Student: The target is a GNAT family N-acetyltransferase from Aerococcaceae: MLIRSKNKNEKIVLGLLSYTYDDNVKSEVLKELLETYRNDDKREIYLYKDEASGNYVGVMAVEHNQSSVTKNEEELSIHDNIMIQRVAVIPSFRNEGIGYGLYSDLRELYPDATIIGTTTNETVDLVSKWAQQYNDEHEND

The starting design is an 84-residue minibinder: DFEFLDKLNLSEKQKKILAKKVKKLIEKVKKERPEIKDFTSVDVEKTKSKKTYLHATGVTEDGDRIPGAIIMQFDKKDLDEEEN

The predicted pose of the binder on its target:
């Protein structure tokens, strides 16, 4: 279940964000990262709560943007676009579909928005895979 | 350019029409935004509201990437030829 993070959950959020790094990361770096998200109205951090354990087992950091969308090659409109910048799942819960669960829950929360990854944090391939999985599950639409 | 088409459940005719629409849009965007030299990372997504979007990442001459430089909405029915 996807939950917007709050200031009272800072230690949990920092712990989960540390899993988005390949190496051990200093707490100062994590706190700076968190402050970047807290100080920007367009940026959000979501937590994934495992209902069976009641624990937070995943994190997703996003940026909400507006982008131009074309229809019929010439029509332009402004559209909500969500960039998934960071995703992590704690090791003991990996390979249980939680990454896709984060993506799918984000789709439910923002039913009209487009969703992309970023090349900077290499989420493009994950989002592409999750988008294809979502497309396959909804092919009959 | 055509790699993304293999990810879609489209007829060969529909693929051809979509490729033409995407090519036309790429040329328009290159004209309007001359800093963009090429496009990469073309993906398709469906929203919960059942709308379909194509995404392409722009690339500048310096190699900088611009995610979402093209976002195109399309419906599968727009890929059928109209009968005159």
């Amino acid at each position: 279940m996807l939950i917007r993070s709050k200031n009272k959950n800072e230690k949990i959020v920092l712990g989960l964000l540390s899993y988005t790094y390949d190496d051990n990361v200093k707490s100062e770096v994590l706190k700076e990262l968190l402050e970047t998200y807290r100080n920007d109205d367009k940026r959000e951090i979501y937590l994934y709560k495992d209902e069976a354990s009641g624990n937070y087992v995943g994190v997703m950091a996003v940026e909400h943007n507006q982008s131009s969308v074309t229809k019929n090659e010439e029509e332009l409109s402004i559209h909500d676009n969500i960039m998934i910048q960071r995703v992590a799942v704690i090791p003991s819960f990996r390979n249980e579909g939680i990454g896709y669960g984060l993506y799918s829950d984000l789709r439910e929360l923002y039913p009209d928005a487009t969703i992309i990854g970023t090349t900077t944090n290499e989420t493009v391939d994950l989002v592409s895979k999750w988008a294809q999985q979502y497309n396959d599950e909804h092919e009959n639409d | 350019d055509f790699e993304f088409l293999d990810k879609l459940n489209l007829s060969e005719k529909q693929k051809k029409i979509l490729a033409k629409k995407v090519k036309k849009l790429i040329e328009k965007v290159k004209k309007e935004r001359p800093e963009i030299k090429d496009f990469t990372s073309v993906d398709v997504e469906k929203t919960k509201s059942k709308k379909t979007y194509l995404h392409a990442t722009g690339v500048t001459e310096d190699g900088d990437r611009i995610p979402g430089a093209i976002i195109m909405q399309f419906d599968k029915k727009d890929l059928d030829e109209e009968e005159n």

Where do they meet?

Tutor: The binder lies across target strands bearing Val69, Thr70, His79 and Thr114, a loop around Pro111, and helices bearing Arg107, Ser128 and Asn135. Every structure and effect here comes from comparing computed models, with nothing measured. Each variant is built on the best design so far, the reference, which is initially the starting design.

Student: What does K46Q + H55K do?

Tutor: It gives a predicted loss. Binder Gln46 keeps the backbone hydrogen bond to target Arg107 but drops lysine's contacts with Asn135 and His138. Binder Lys55 bonds to the backbone of target Ile115, where histidine rested against Ile116. Either edit could be responsible.

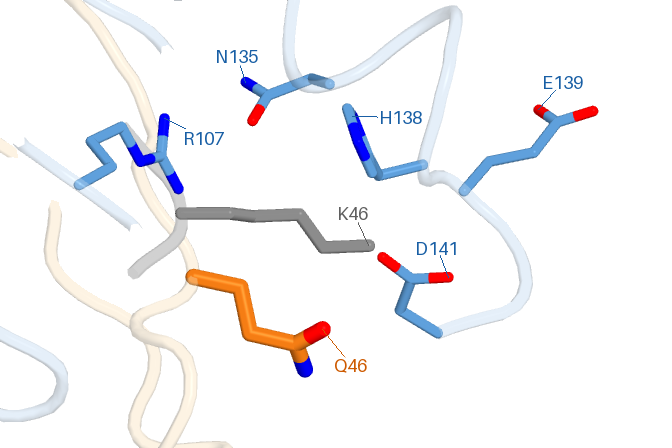
K46Q near target Arg107, Asn135 and His138, with the old side chain gray, the new one orange and target residues blue. Each close-up shows one of several predicted models, with close polar atoms joined by dashes; the text counts only contacts that most of the models share.

Student: And T47M + R65Y?

Tutor: Predicted affinity decreases. Binder Met47 reaches target Thr114, and Tyr65 touches target Thr119 as arginine did. However, binder Lys48 loses contacts with target Glu108 and Pro111, so the bulkier methionine may disturb the loop beside it.

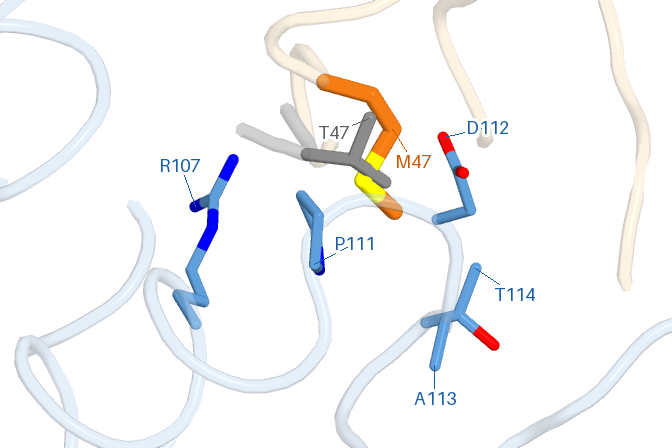
T47M near target Pro111, Asp112 and Thr114.

Student: How does L25M + K50Q fare?

Tutor: It underperforms in silico. Binder Met25 still meets target Thr70 and adds Glu73, while binder Gln50 only grazes target Asp141, which lysine lay against. These small shifts do not clearly explain the loss.

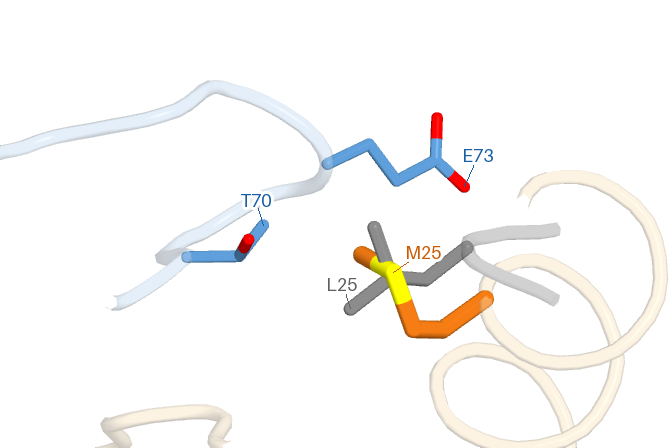
L25M beside target Thr70 and Glu73.

Student: What about E45S + I71L?

Tutor: It is predicted to bind far worse. Binder Glu45 forms a salt bridge with target Arg107, touches Thr114 and bonds to the Ile115 backbone. Serine does almost none of this, probably because it is too short. Binder Leu71 keeps isoleucine's contacts and adds target His79, making position 45 the likelier cause.

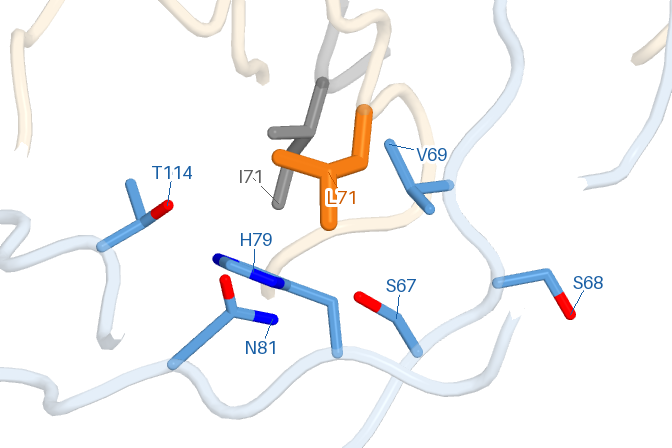
I71L near target Val69 and His79.

Student: And K21R + Y53E?

Tutor: That is a large predicted loss, and the binder has no reliable placement. In the reference, Lys21 only brushes target Glu73, whereas the Tyr53 ring sits against target Val69, His79 and Thr114. A charged glutamate plausibly suits that partly nonpolar patch poorly.

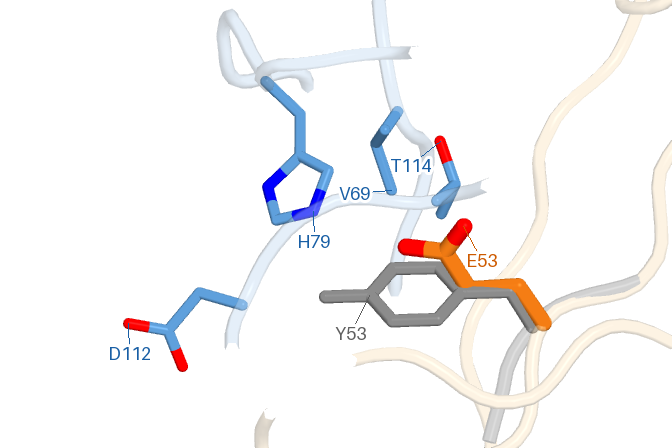
Y53E laid onto the reference pose, near target Val69, His79 and Thr114.

Student: What happens with K46T + K48L?

Tutor: Predicted affinity decreases sharply, leaving the pose uncertain. Binder Lys46 lies along target Asn135, and Lys48 pairs with target Glu108. Threonine has less reach and leucine cannot form a salt bridge, so both may contribute.

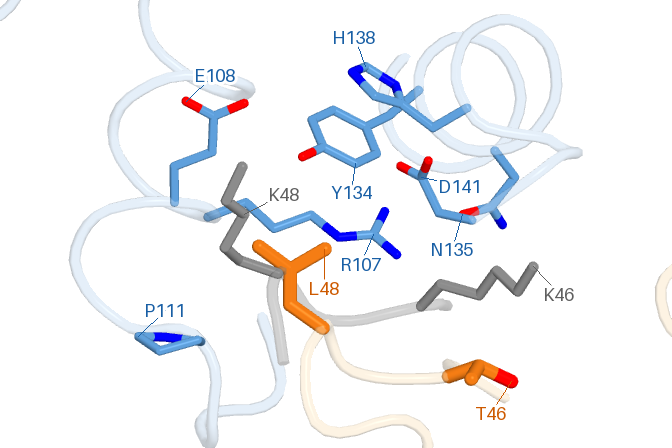
K46T and K48L near target Glu108, Pro111 and Asn135.

Student: And D43Q + K48I?

Tutor: It underperforms badly in silico, again without a dependable pose. The edits replace binder Asp43, which hydrogen-bonds to target Ser128, and remove the charge facing target Glu108. Both variants lacking Lys48 suffer, which suggests the lysine matters, though neither isolates it.

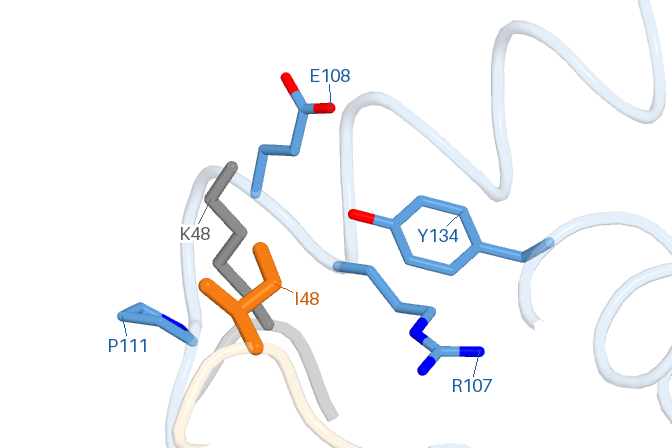
K48I near target Glu108 and Pro111.

Student: What does K16E + E45Q do?

Tutor: It gives a predicted gain and becomes the reference. Binder Gln45 keeps the contacts with target Thr114 and Ile115, and a hydrogen bond to Arg107 replaces the salt bridge. Set beside serine, this suggests that length and hydrogen bonding matter more than charge. Binder position 16, on a helix, makes no stable target contact either way, and the source of the gain is unclear.

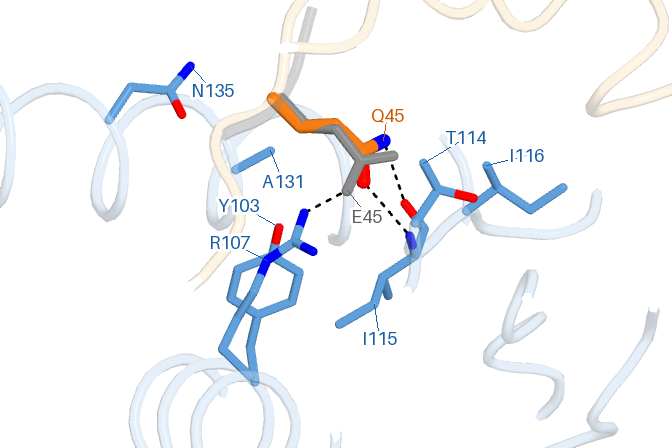
E45Q among target Arg107, Thr114 and Ile115.

Student: How about L25Q + Y53Q?

Tutor: It is predicted to bind much worse, and no trustworthy pose emerges. Binder Leu25 touches only target Thr70, while Tyr53 covers a broader patch, so losing the ring may be the greater cost.

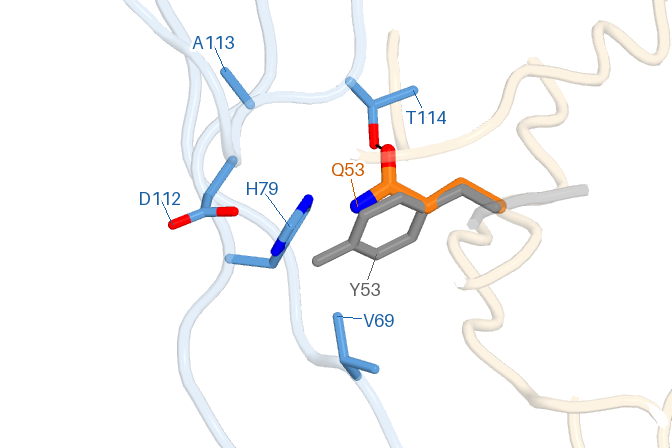
Y53Q near target Val69, His79 and Thr114.

Student: And D43A + K46A?

Tutor: The predicted loss is large, with the placement unresolved. Alanine cannot reproduce binder Asp43's hydrogen bond to target Ser128, and offers little of the surface Lys46 lays against target Asn135. Trimming both probably leaves this binder strand with too little grip.

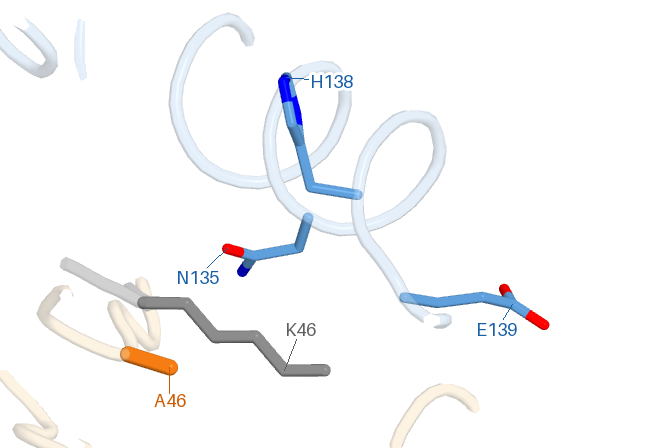
K46A near target Asn135 and His138.

Student: What about H55Y + M72L?

Tutor: Predicted affinity decreases steeply, and the variant has no convincing pose. Binder His55 rests on target Ile116, and Met72 on target Thr70. The larger tyrosine or the branched leucine might fit poorly against these strands, but their effects cannot be separated.

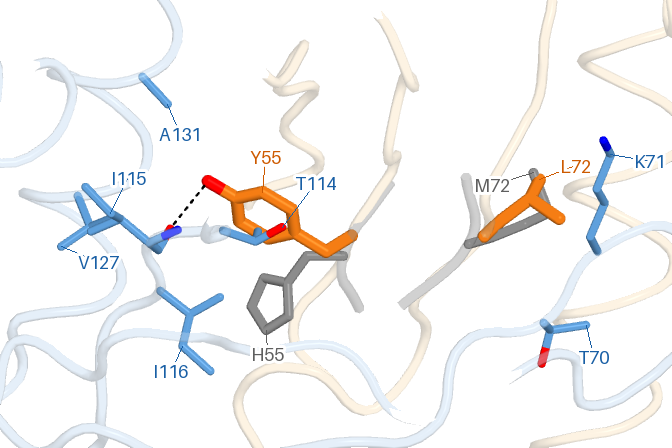
H55Y and M72L near target Thr70, Thr114 and Ile116.

Student: And L25Q + V42I?

Tutor: This variant outperforms the reference in silico and replaces it. Binder Gln25 stays against target Thr70 and adds a hydrogen bond that leucine's side chain cannot make. Binder position 42 has no lasting target contact before or after, while Ile71 gains one with target His79. Either edit may help, and the result points to Y53Q as the trouble in L25Q + Y53Q.

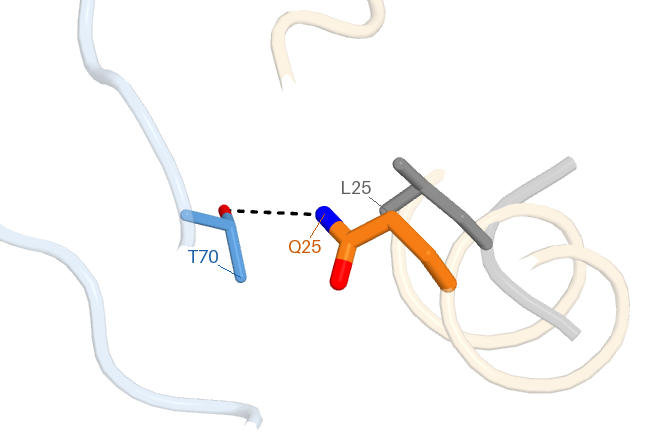
L25Q beside target Thr70.

Student: How does S49E + Y53M fare?

Tutor: It is predicted to bind far worse, and the pose shifts. Binder Ser49 hydrogen-bonds to target Pro111 and Asp112, whereas glutamate brings a negative charge close to that aspartate, probably repelling it. Binder Met53 retains only target Val69 among tyrosine's partners.

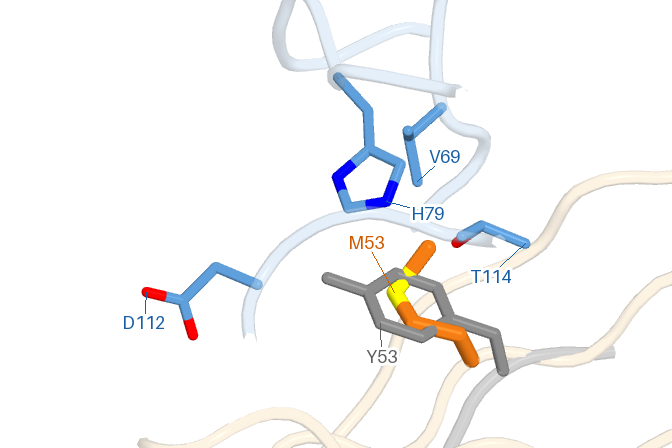
Y53M near target Val69, His79 and Asp112.

Student: And Y53T + K77D?

Tutor: It brings a large predicted loss. Binder Thr53 keeps target Thr114 but loses Val69, His79 and the bond to the Asp112 backbone. Binder position 77 makes no consistent contact in either form, so the missing ring is the likelier explanation.

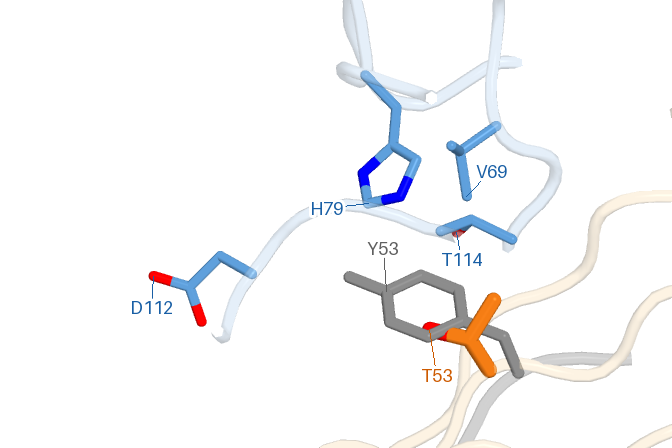
Y53T near target Val69, His79 and Thr114.

Student: What happens with S41N + K50E?

Tutor: Predicted affinity increases, and both edits enter the reference. Binder Ser41 has no steady partner, but Asn41 reaches from its loop to target Val124 and hydrogen-bonds to Asp125 and Ser128. Binder Glu50 gives up the contact with target Asp141. Elsewhere, the binder gains packing on target Ala131 and Gln132 while losing some contacts with Arg107 and Asn135. The new amide plausibly anchors it to the target helix, though the edits are not separated.

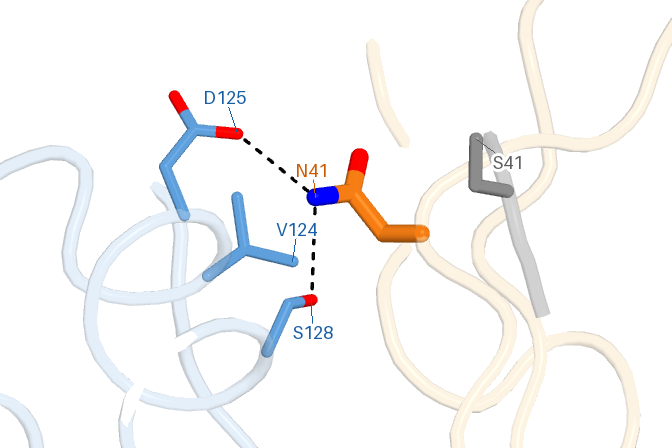
S41N near target Val124, Asp125 and Ser128, with the old binder laid onto the new pose.

Student: And K24Q + G68N?

Tutor: It underperforms heavily in silico, with no reliable pose. Glutamine cannot keep binder Lys24's salt bridge to target Glu73. Binder Gly68 has no stable target contact, but adding a side chain could strain its loop.

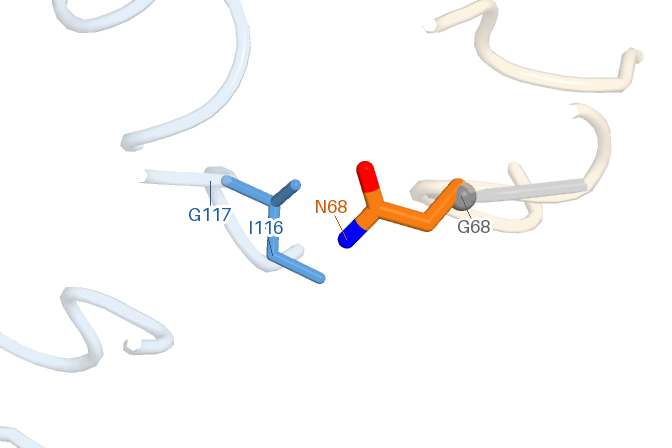
G68N laid onto the reference pose, near target Ile116 and Gly117.

Student: What about K7Q + N41S?

Tutor: Predicted affinity decreases greatly. Returning binder position 41 to serine removes its bonds to target Asp125 and Ser128, and Gln7 only skims target Gln132, where lysine packed. This supports a role for Asn41, although position 7 may contribute too.

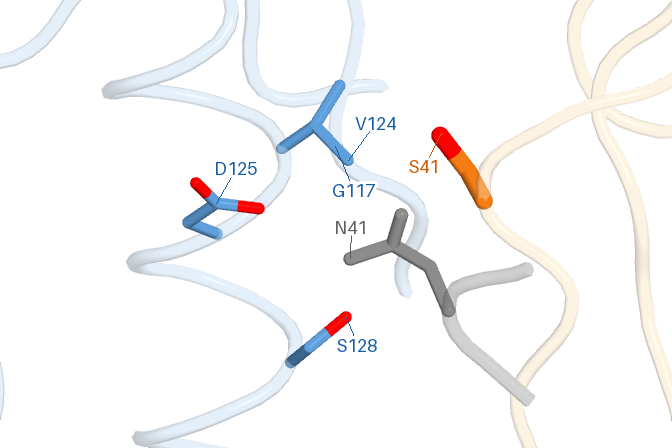
N41S near target Val124, Asp125 and Ser128.

Student: And K24Q + Q25L?

Tutor: It is predicted to bind much worse. Binder Leu25 still touches target Thr70, but Gln24 loses the salt bridge to target Glu73. Elsewhere, binder Asn41 loses its bonds to target Asp125 and Ser128. Both variants with K24Q do poorly, suggesting that this charge pair helps seat the binder.

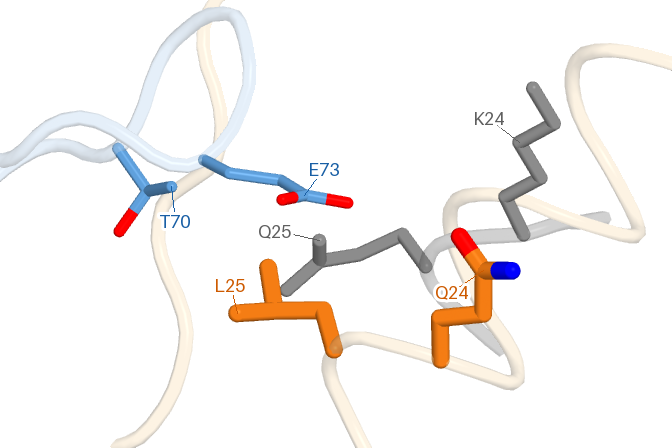
K24Q and Q25L beside target Thr70 and Glu73.

Student: Which design is best overall?

Tutor: The one carrying K16E + L25Q + S41N + V42I + E45Q + K50E. It has a confidently modelled interface and is predicted to bind far better than the start. Its sequence is: DFEFLDKLNLSEKQKEILAKKVKKQIEKVKKERPEIKDFTNIDVQKTKSEKTYLHATGVTEDGDRIPGAIIMQFDKKDLDEEEN

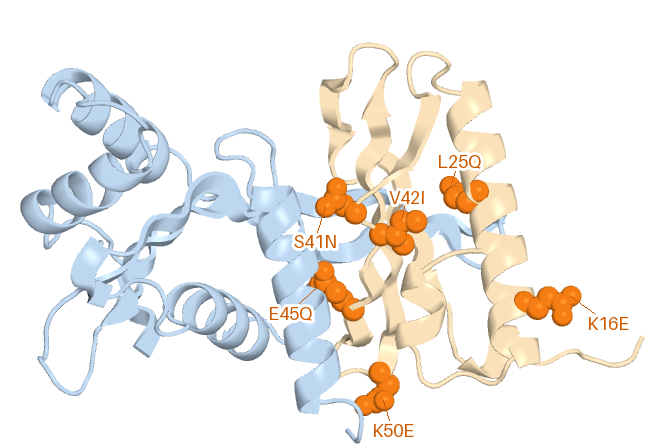
The whole final complex, with the target pale blue, the binder pale orange and side chains that differ from the start as orange spheres.

Student: So what does this target want from a binder?

Tutor: The predictions favor tyrosine at binder position 53, spanning target Val69, His79 and Thr114, alongside backbone hydrogen bonds from binder Ile71 and Gln73 to target Thr70. They favor amides that reach polar partners: Asn41 for target Asp125 and Ser128, Gln45 for the target Ile115 backbone, and perhaps Gln25 beside target Thr70. They also favor lysines at binder positions 24 and 48, opposite target Glu73 and Glu108, and keeping binder Lys46, Ser49 and His55.

Because the edits come in pairs, each preference is an inference. On that basis, avoid replacing the ring at binder position 53, shortening 41 or 45, neutralizing 24 or 48, or placing an acidic side chain beside target Asp112.